# Fitting an antibody to a PTS EIIA domain

How can an antibody cover a greasy patch while satisfying the polar groups around it? That is the problem posed by this site on the PTS EIIA type-1 domain of the beta-glucoside-specific EIIBCA component from Halalkalibacterium halodurans. All structures and binding changes here are computed predictions, not measurements.

Target: DEAFSSGALGEGIAIEPSEGKLFSPVSGMVTALYPTHHALGITTDRGAELLIHIGLDTVQLDGKFFTAHTIQGAQVEKGDLLIEFDIKEIKAAGYAVTTPVIVTN

Starting antibody Fv: VH: QVQLVQSGAEVKKPGSSVKVSCKASGYTFSDSIIHWVRQAPGQGLEWMGEIFPIFGETDYNQRFKGRVTITADESTSTAYMELSSLRSEDTAVYYCARERFFEQGRIDIWGQGTLVTVSS VL: DIVMTQTPLSLSVTPGQPASISCRSSQSLQYSEDTSLLHWYLQKPGQSPQLLIYEASNRFSGVPDRFSGSGSGTDFTLKISRVEAEDVGVYYCMQNLKFPYTFGQGTKLEIK

The two are predicted to dock like this:
Amino acid sequence: DEAFSSGALGEGIAIEPSEGKLFSPVSGMVTALYPTHHALGITTDRGAELLIHIGLDTVQLDGKFFTAHTIQGAQVEKGDLLIEFDIKEIKAAGYAVTTPVIVTN
Amino acid sequence: QVQLVQSGAEVKKPGSSVKVSCKASGYTFSDSIIHWVRQAPGQGLEWMGEIFPIFGETDYNQRFKGRVTITADESTSTAYMELSSLRSEDTAVYYCARERFFEQGRIDIWGQGTLVTVSS
Amino acid sequence: DIVMTQTPLSLSVTPGQPASISCRSSQSLQYSEDTSLLHWYLQKPGQSPQLLIYEASNRFSGVPDRFSGSGSGTDFTLKISRVEAEDVGVYYCMQNLKFPYTFGQGTKLEIK
């Protein structure tokens, strides 16, 4: 299920994931993938830059509970699995899984 | 005319704190990571930490854990680095530097540096 | 932490001659088959660092073609085919594969 937090992050939406799988919402290239795998950027063929950040403050987990299924430079299609994450463990560690999706340009 | 302009030099006593500012212009602040890097006199570069301003999300070099705080104010396009419990070995030039998230790995714009001198 | 070791730490070069600087990492910096997350910076006297080479071999915009980078895994090299007076300064390698990001100790280039 999707949840929207309008205005919280400006030009985007916020998703409350029910499963620990992030699928690409668009086709494009993964132009950025944080070393901790909780955040990534996709640049579409038309040049739109889409930033996806799994959870809030989740860089603090230092990569725990995140598994990347893609890499920087990869071409992806809408629906491809990008990141798996353990919702239960992330929440148990004290972090929200609210996932902002922002178009930055 | 993309640039980062830092606050001026400071002289501090041991045990005090310093807060260095880094004002960005000429680019979109929100989609760039700001790094802080220091250089003691005659020494090499040492990464202190970073902030991703749109999320306020930080990561710190463990060497400075507990003493460094990095913040950002999107409304003024300014990042800050605060170092507490200063010691004489914290005397250094402190740089801020930009990495566009969507051009990962390219720390391409550096501030002019801020000399912080810690002396009794 | 990933330790970055540069050799030599200092070199003096006659103008027009080549220079070569080595950087070795304590862990592989290989990110993918074609990509290593190793970058080179130059800090000229009295100036802030400036990016020269990103991802081991890609020359940043505006960097003269006499600069080239190579290597993969744990061993990387920066080469200057013909050193000029403006090339003096300290050269640093840097990795951004894992936090904390780390620099080599620097290689000071001087003109003889």

Antibody residues are marked HC (heavy chain) or LC (light chain), and unmarked residues belong to the target. Numbering is sequential along each chain.

## LC T35R

LC Thr35, in CDR-L1, has no steady contact with the target. What does a long, charged arginine do here?

Result: The mutation is predicted to be neutral and is not kept. Arginine hydrogen-bonds to Gln72, including its backbone, but these bonds may merely replace bonds to water.

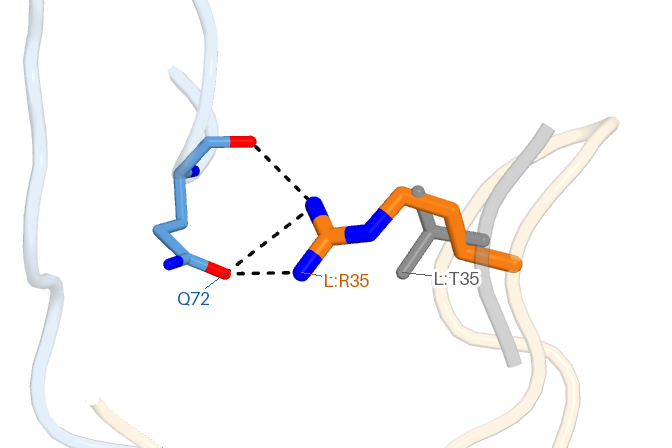
LC T35R beside target Gln72, with the old side chain gray, the new one orange and target residues blue. In every panel, a dashed line is a polar contact in that particular model; a bond that most other predictions lack is treated as absent in the text.

## LC N96T

LC Asn96, in CDR-L3, only grazes Pro35. Does a switch to threonine matter?

Result: Computed binding is about the same, so the starting design stays. Threonine makes no lasting contact, suggesting that the original touch contributes little.

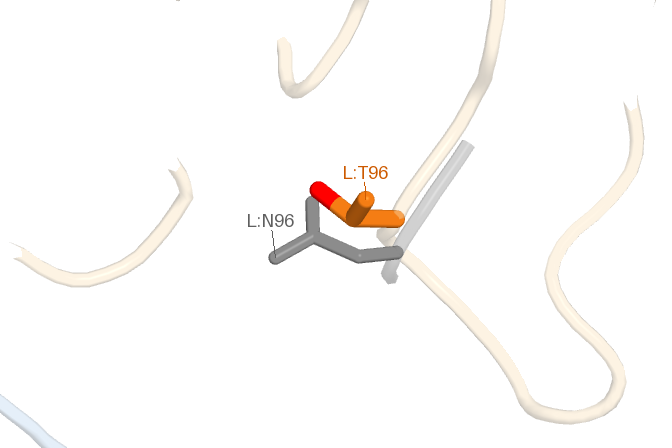
LC N96T, with no target residue near enough to draw.

## HC F55V

HC Phe55, in CDR-H2, rests against Leu51, His53, Pro100 and Ile102. How does the smaller valine fare?

Result: This variant is predicted to bind more weakly and is dropped. Valine retains only His53, probably because it is too short to span the patch.

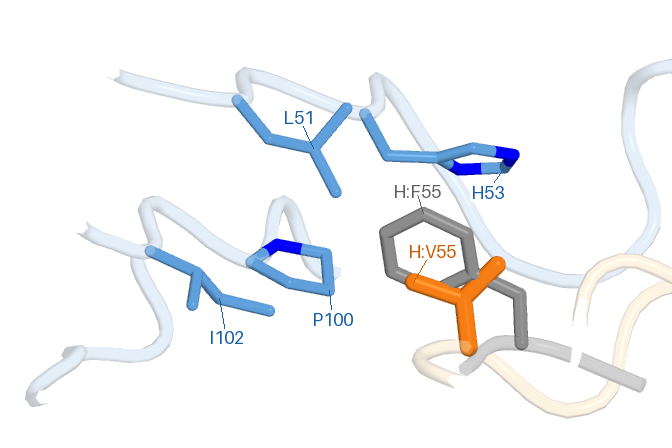
HC F55V with target Leu51, His53, Pro100 and Ile102.

## HC Q104M

HC Gln104, in CDR-H3, lies against Ala32, Leu33 and Gln72 and hydrogen-bonds to the Leu33 backbone. What happens when methionine replaces its amide with a thioether?

Result: Computed binding goes up, making this the best design so far. Methionine settles against Tyr34 and Pro35, and burying a flexible nonpolar chain plausibly outweighs the lost hydrogen bond.

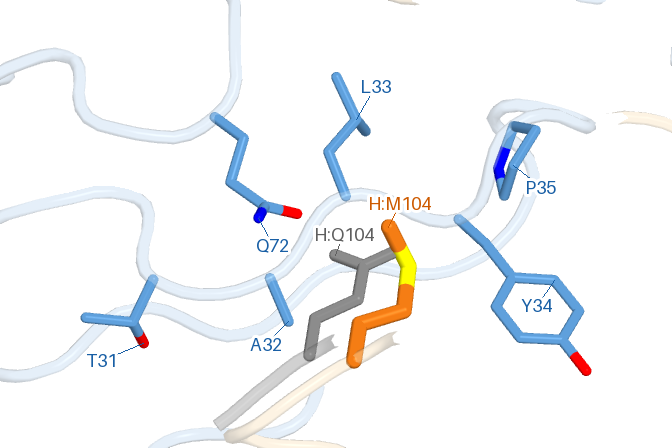
HC Q104M with target Ala32, Leu33, Tyr34, Pro35 and Gln72.

## HC F55M

The HC Phe55 ring still covers Leu51, His53, Pro100 and Ile102. How does an unbranched methionine compare?

Result: The mutation is predicted to improve binding and joins HC Q104M in the best design so far. Methionine touches just Leu51 and His53, while HC Asp59 gains contact with Val59 and HC Phe101 with Gly41. Its flexibility may let the surrounding residues seat better.

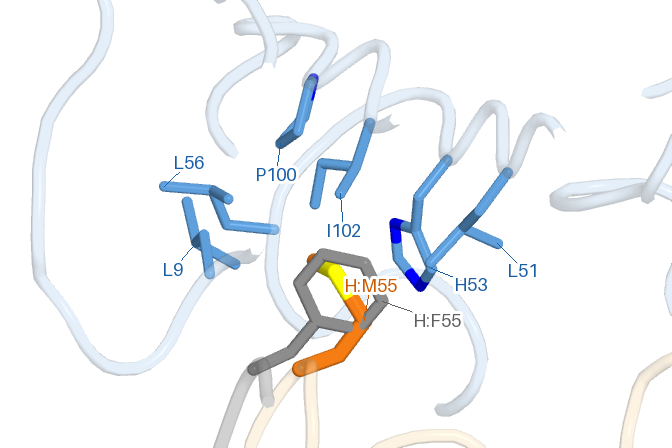
HC F55M with target Leu51, His53, Pro100 and Ile102.

## LC E55L

LC Glu55, in CDR-L2, makes no consistent target contact. What follows from exchanging its charge for leucine's hydrocarbon?

Result: Computed binding goes down, so glutamate stays. Leucine makes no steady contact either, and HC Ile33 loses its packing with Tyr34. Direct contacts do not explain this outcome.

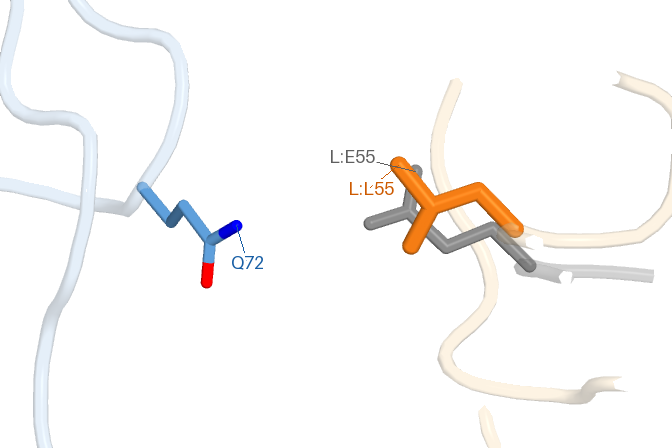
LC E55L with target Gln72.

## HC F52W

HC Phe52, in CDR-H2, sits against Tyr34 and Leu51. What does tryptophan's larger ring system bring?

Result: The variant is expected to be a weaker binder and is set aside. Tryptophan meets Ala39, Leu51 and His53 but leaves Tyr34. HC Ile54 and HC Met55 both lose Leu51, suggesting that the extra bulk displaces them.

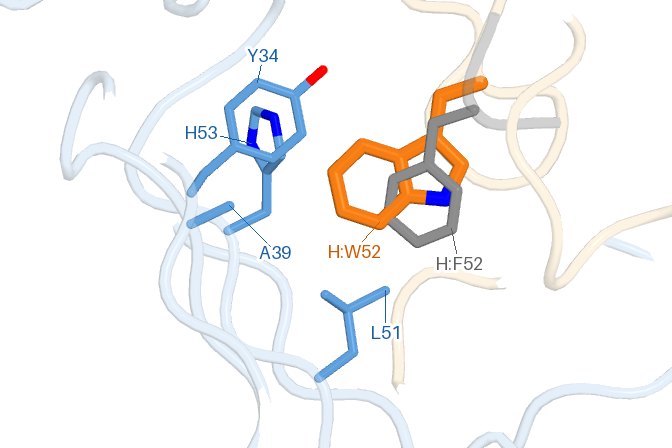
HC F52W with target Tyr34, Ala39, Leu51 and His53.

## HC M55I

HC Met55 contacts Leu51 and His53. Isoleucine is similar in size but branches at the beta carbon, next to the backbone. Does shape matter?

Result: Computed binding goes down sharply, and methionine stays. Isoleucine keeps those partners and adds Pro100, yet HC Phe52 loses Tyr34 and HC Ile54 loses Leu51. The branch may disturb how the loop sits.

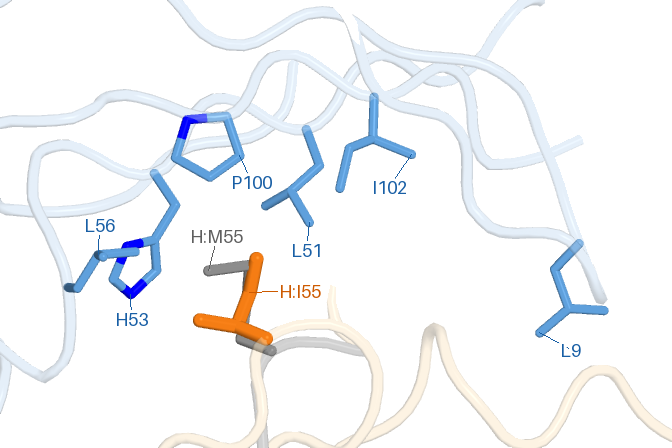
HC M55I with target Leu51, His53 and Pro100.

## HC I54V

HC Ile54, in CDR-H2, leans on Leu51. What is the effect of trimming it by a carbon to valine?

Result: The change is predicted to be neutral and is not carried forward. Valine only brushes Leu51 and Ile102. Gains elsewhere, including a hydrogen bond from HC Glu99 to Tyr34, may offset the looser packing.

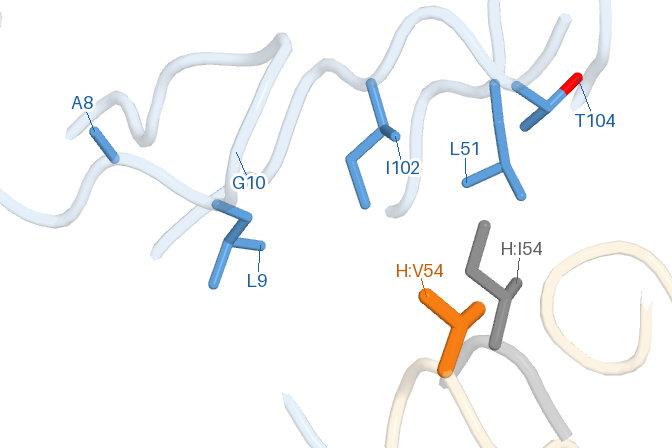
HC I54V with target Ala8, Leu51, Ile102 and Thr104.

## HC M55V

HC Met55 reaches Leu51 and His53. How does valine behave here, now that the design carries HC Met104?

Result: This variant is predicted to bind far more weakly and is discarded. Valine touches His53 and Pro100 but misses Leu51. As with isoleucine, HC Phe52 loses Tyr34 and HC Ile54 loses Leu51, strengthening the inference that beta branching fits poorly.

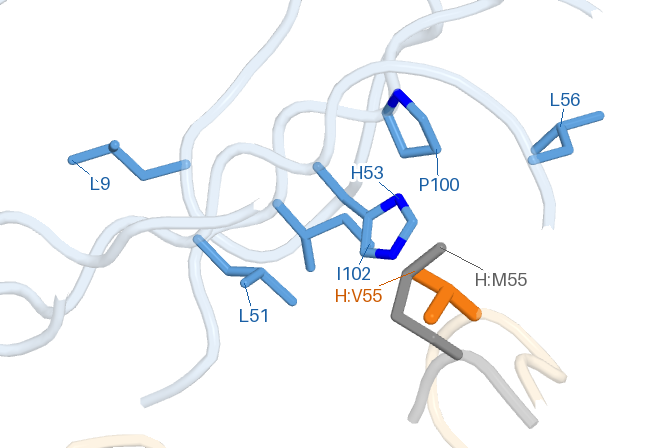
HC M55V with target Leu51, His53 and Pro100.

## LC Y101F

LC Tyr101, in CDR-L3, makes glancing contact with Pro35. What if it loses its hydroxyl and becomes phenylalanine?

Result: Computed binding hardly moves, and tyrosine is retained. Phenylalanine has no steady target contact, so neither the hydroxyl nor that light touch appears important.

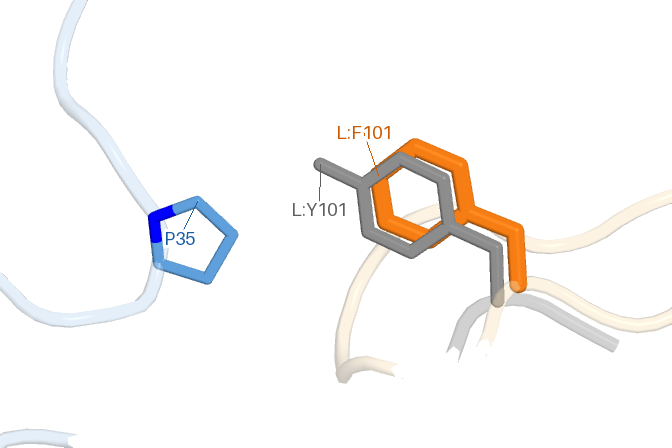
LC Y101F with target Pro35.

## HC M104T

In the best design so far, HC Met104 lies against Ala32 and Tyr34, and its backbone hydrogen-bonds to Gln72. How does a short, polar threonine do?

Result: The mutation is predicted to be deleterious and is rejected. Threonine merely skims Ala32, Leu33 and Gln72, probably lacking the reach to pack firmly.

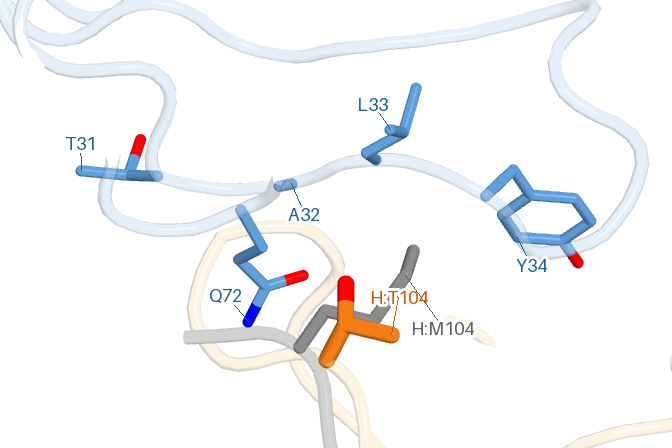
HC M104T with target Ala32, Leu33, Tyr34 and Gln72.

## HC M104W

Tryptophan offers more surface than HC Met104 presents to Ala32 and Tyr34. How does the site respond?

Result: Tryptophan is predicted to impair binding, so methionine remains. The ring contacts Ala32, Pro35 and Gln72, but the backbone hydrogen bond to Gln72 disappears and HC Phe101 loses Gly41. A rigid, bulky group may shift the loop.

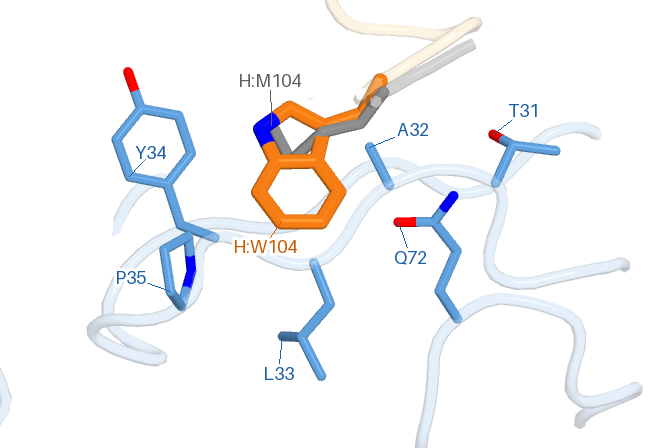
HC M104W with target Ala32, Tyr34, Pro35 and Gln72.

## HC F101Q

HC Phe101, in CDR-H3, nestles among Ala32, Tyr34, Leu40, Gly41 and Leu51. What does polar glutamine do in its place?

Result: Computed binding goes down steeply, and the variant is dropped. The complex cannot be modelled with confidence, so glutamine's contacts are unknown. An amide is probably a poor substitute for a ring on this largely nonpolar surface.

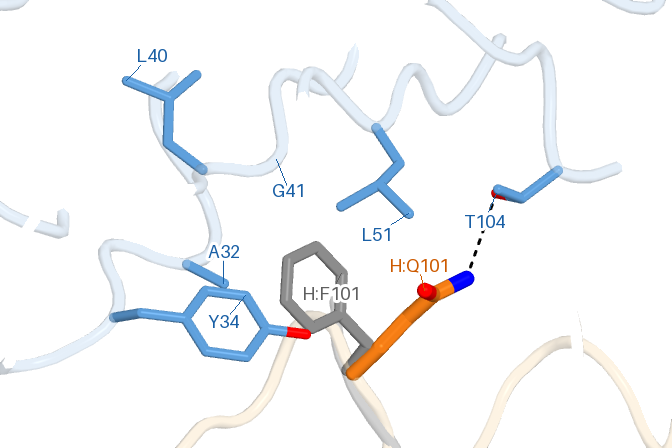
HC F101Q with target Ala32, Tyr34, Leu40, Gly41 and Leu51.

## HC M104Q

HC Met104 touches Ala32 and Tyr34. What happens if the original glutamine returns, this time alongside HC Met55?

Result: The reversion is expected to be a weaker binder and is not kept. Glutamine recovers its original contacts, including the hydrogen bond to Leu33, and retains the backbone bond to Gln72. Those bonds may not repay the cost of stripping water from the amide.

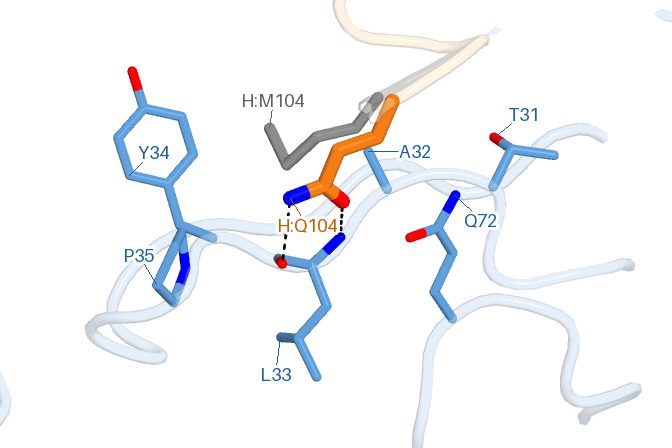
HC M104Q with target Ala32, Leu33, Tyr34 and Gln72.

## HC E103G

HC Glu103, in CDR-H3, just grazes Thr31. What comes of removing its side chain by mutation to glycine?

Result: The mutation is predicted to be slightly beneficial and is kept. Glycine also only grazes Thr31, but neighbouring HC Met104 leaves Ala32 and Tyr34 for Thr31, Gln72 and Gly73, forming a backbone-to-backbone hydrogen bond with Thr31. Added flexibility may allow this shift, though removing the charge could also contribute.

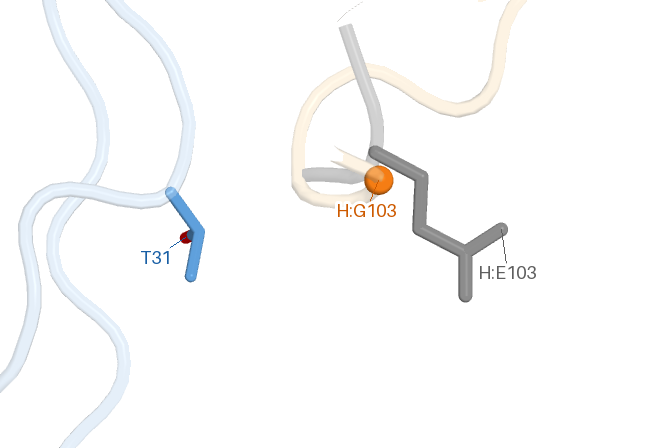
HC E103G with target Thr31.

## The design with HC F55M, E103G and Q104M

The best design overall carries these three mutations. It is predicted to bind far more tightly than the start, with a confidently modelled interface.

Final antibody Fv: VH: QVQLVQSGAEVKKPGSSVKVSCKASGYTFSDSIIHWVRQAPGQGLEWMGEIFPIMGETDYNQRFKGRVTITADESTSTAYMELSSLRSEDTAVYYCARERFFGMGRIDIWGQGTLVTVSS VL: DIVMTQTPLSLSVTPGQPASISCRSSQSLQYSEDTSLLHWYLQKPGQSPQLLIYEASNRFSGVPDRFSGSGSGTDFTLKISRVEAEDVGVYYCMQNLKFPYTFGQGTKLEIK

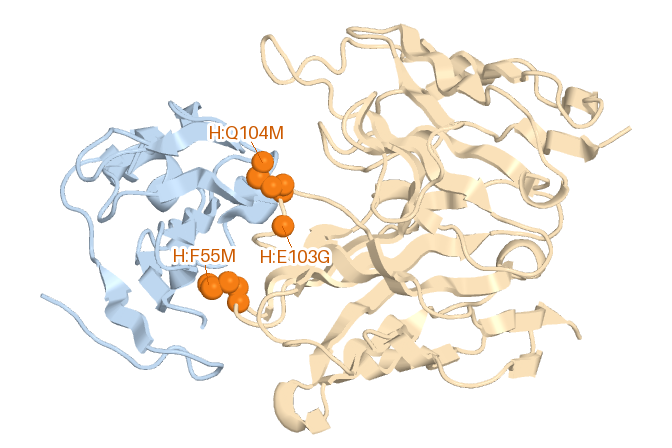
The final complex, with the target pale blue, the antibody pale orange and the side chains that differ from the start as orange spheres.

## What this target wants from a binder

The predictions favor a hydrophobic core around Tyr34 and Leu51, with phenylalanine at HC 52 and HC 101. HC Phe102 also covers Leu51, and HC 54 accepts isoleucine or valine. At HC 55 and HC 104, flexible, unbranched methionine does best among the residues tried, and glycine at HC 103 adds a little.

Polar contacts ring this core in the model. HC Glu57 hydrogen-bonds to His38, His53 and the backbone of Thr58 and Val59, while HC Arg100 forms a salt bridge with Glu49. No variant tests these residues or HC Phe102, so their value is inferred from the structure alone.

The predictions disfavor beta branching at HC 55, extra bulk at HC 52, a polar amide at HC 101, polar or very large side chains at HC 104, and leucine at LC 55. They seem to reward a side chain that lets its neighbours fit more than one that simply adds contacts of its own.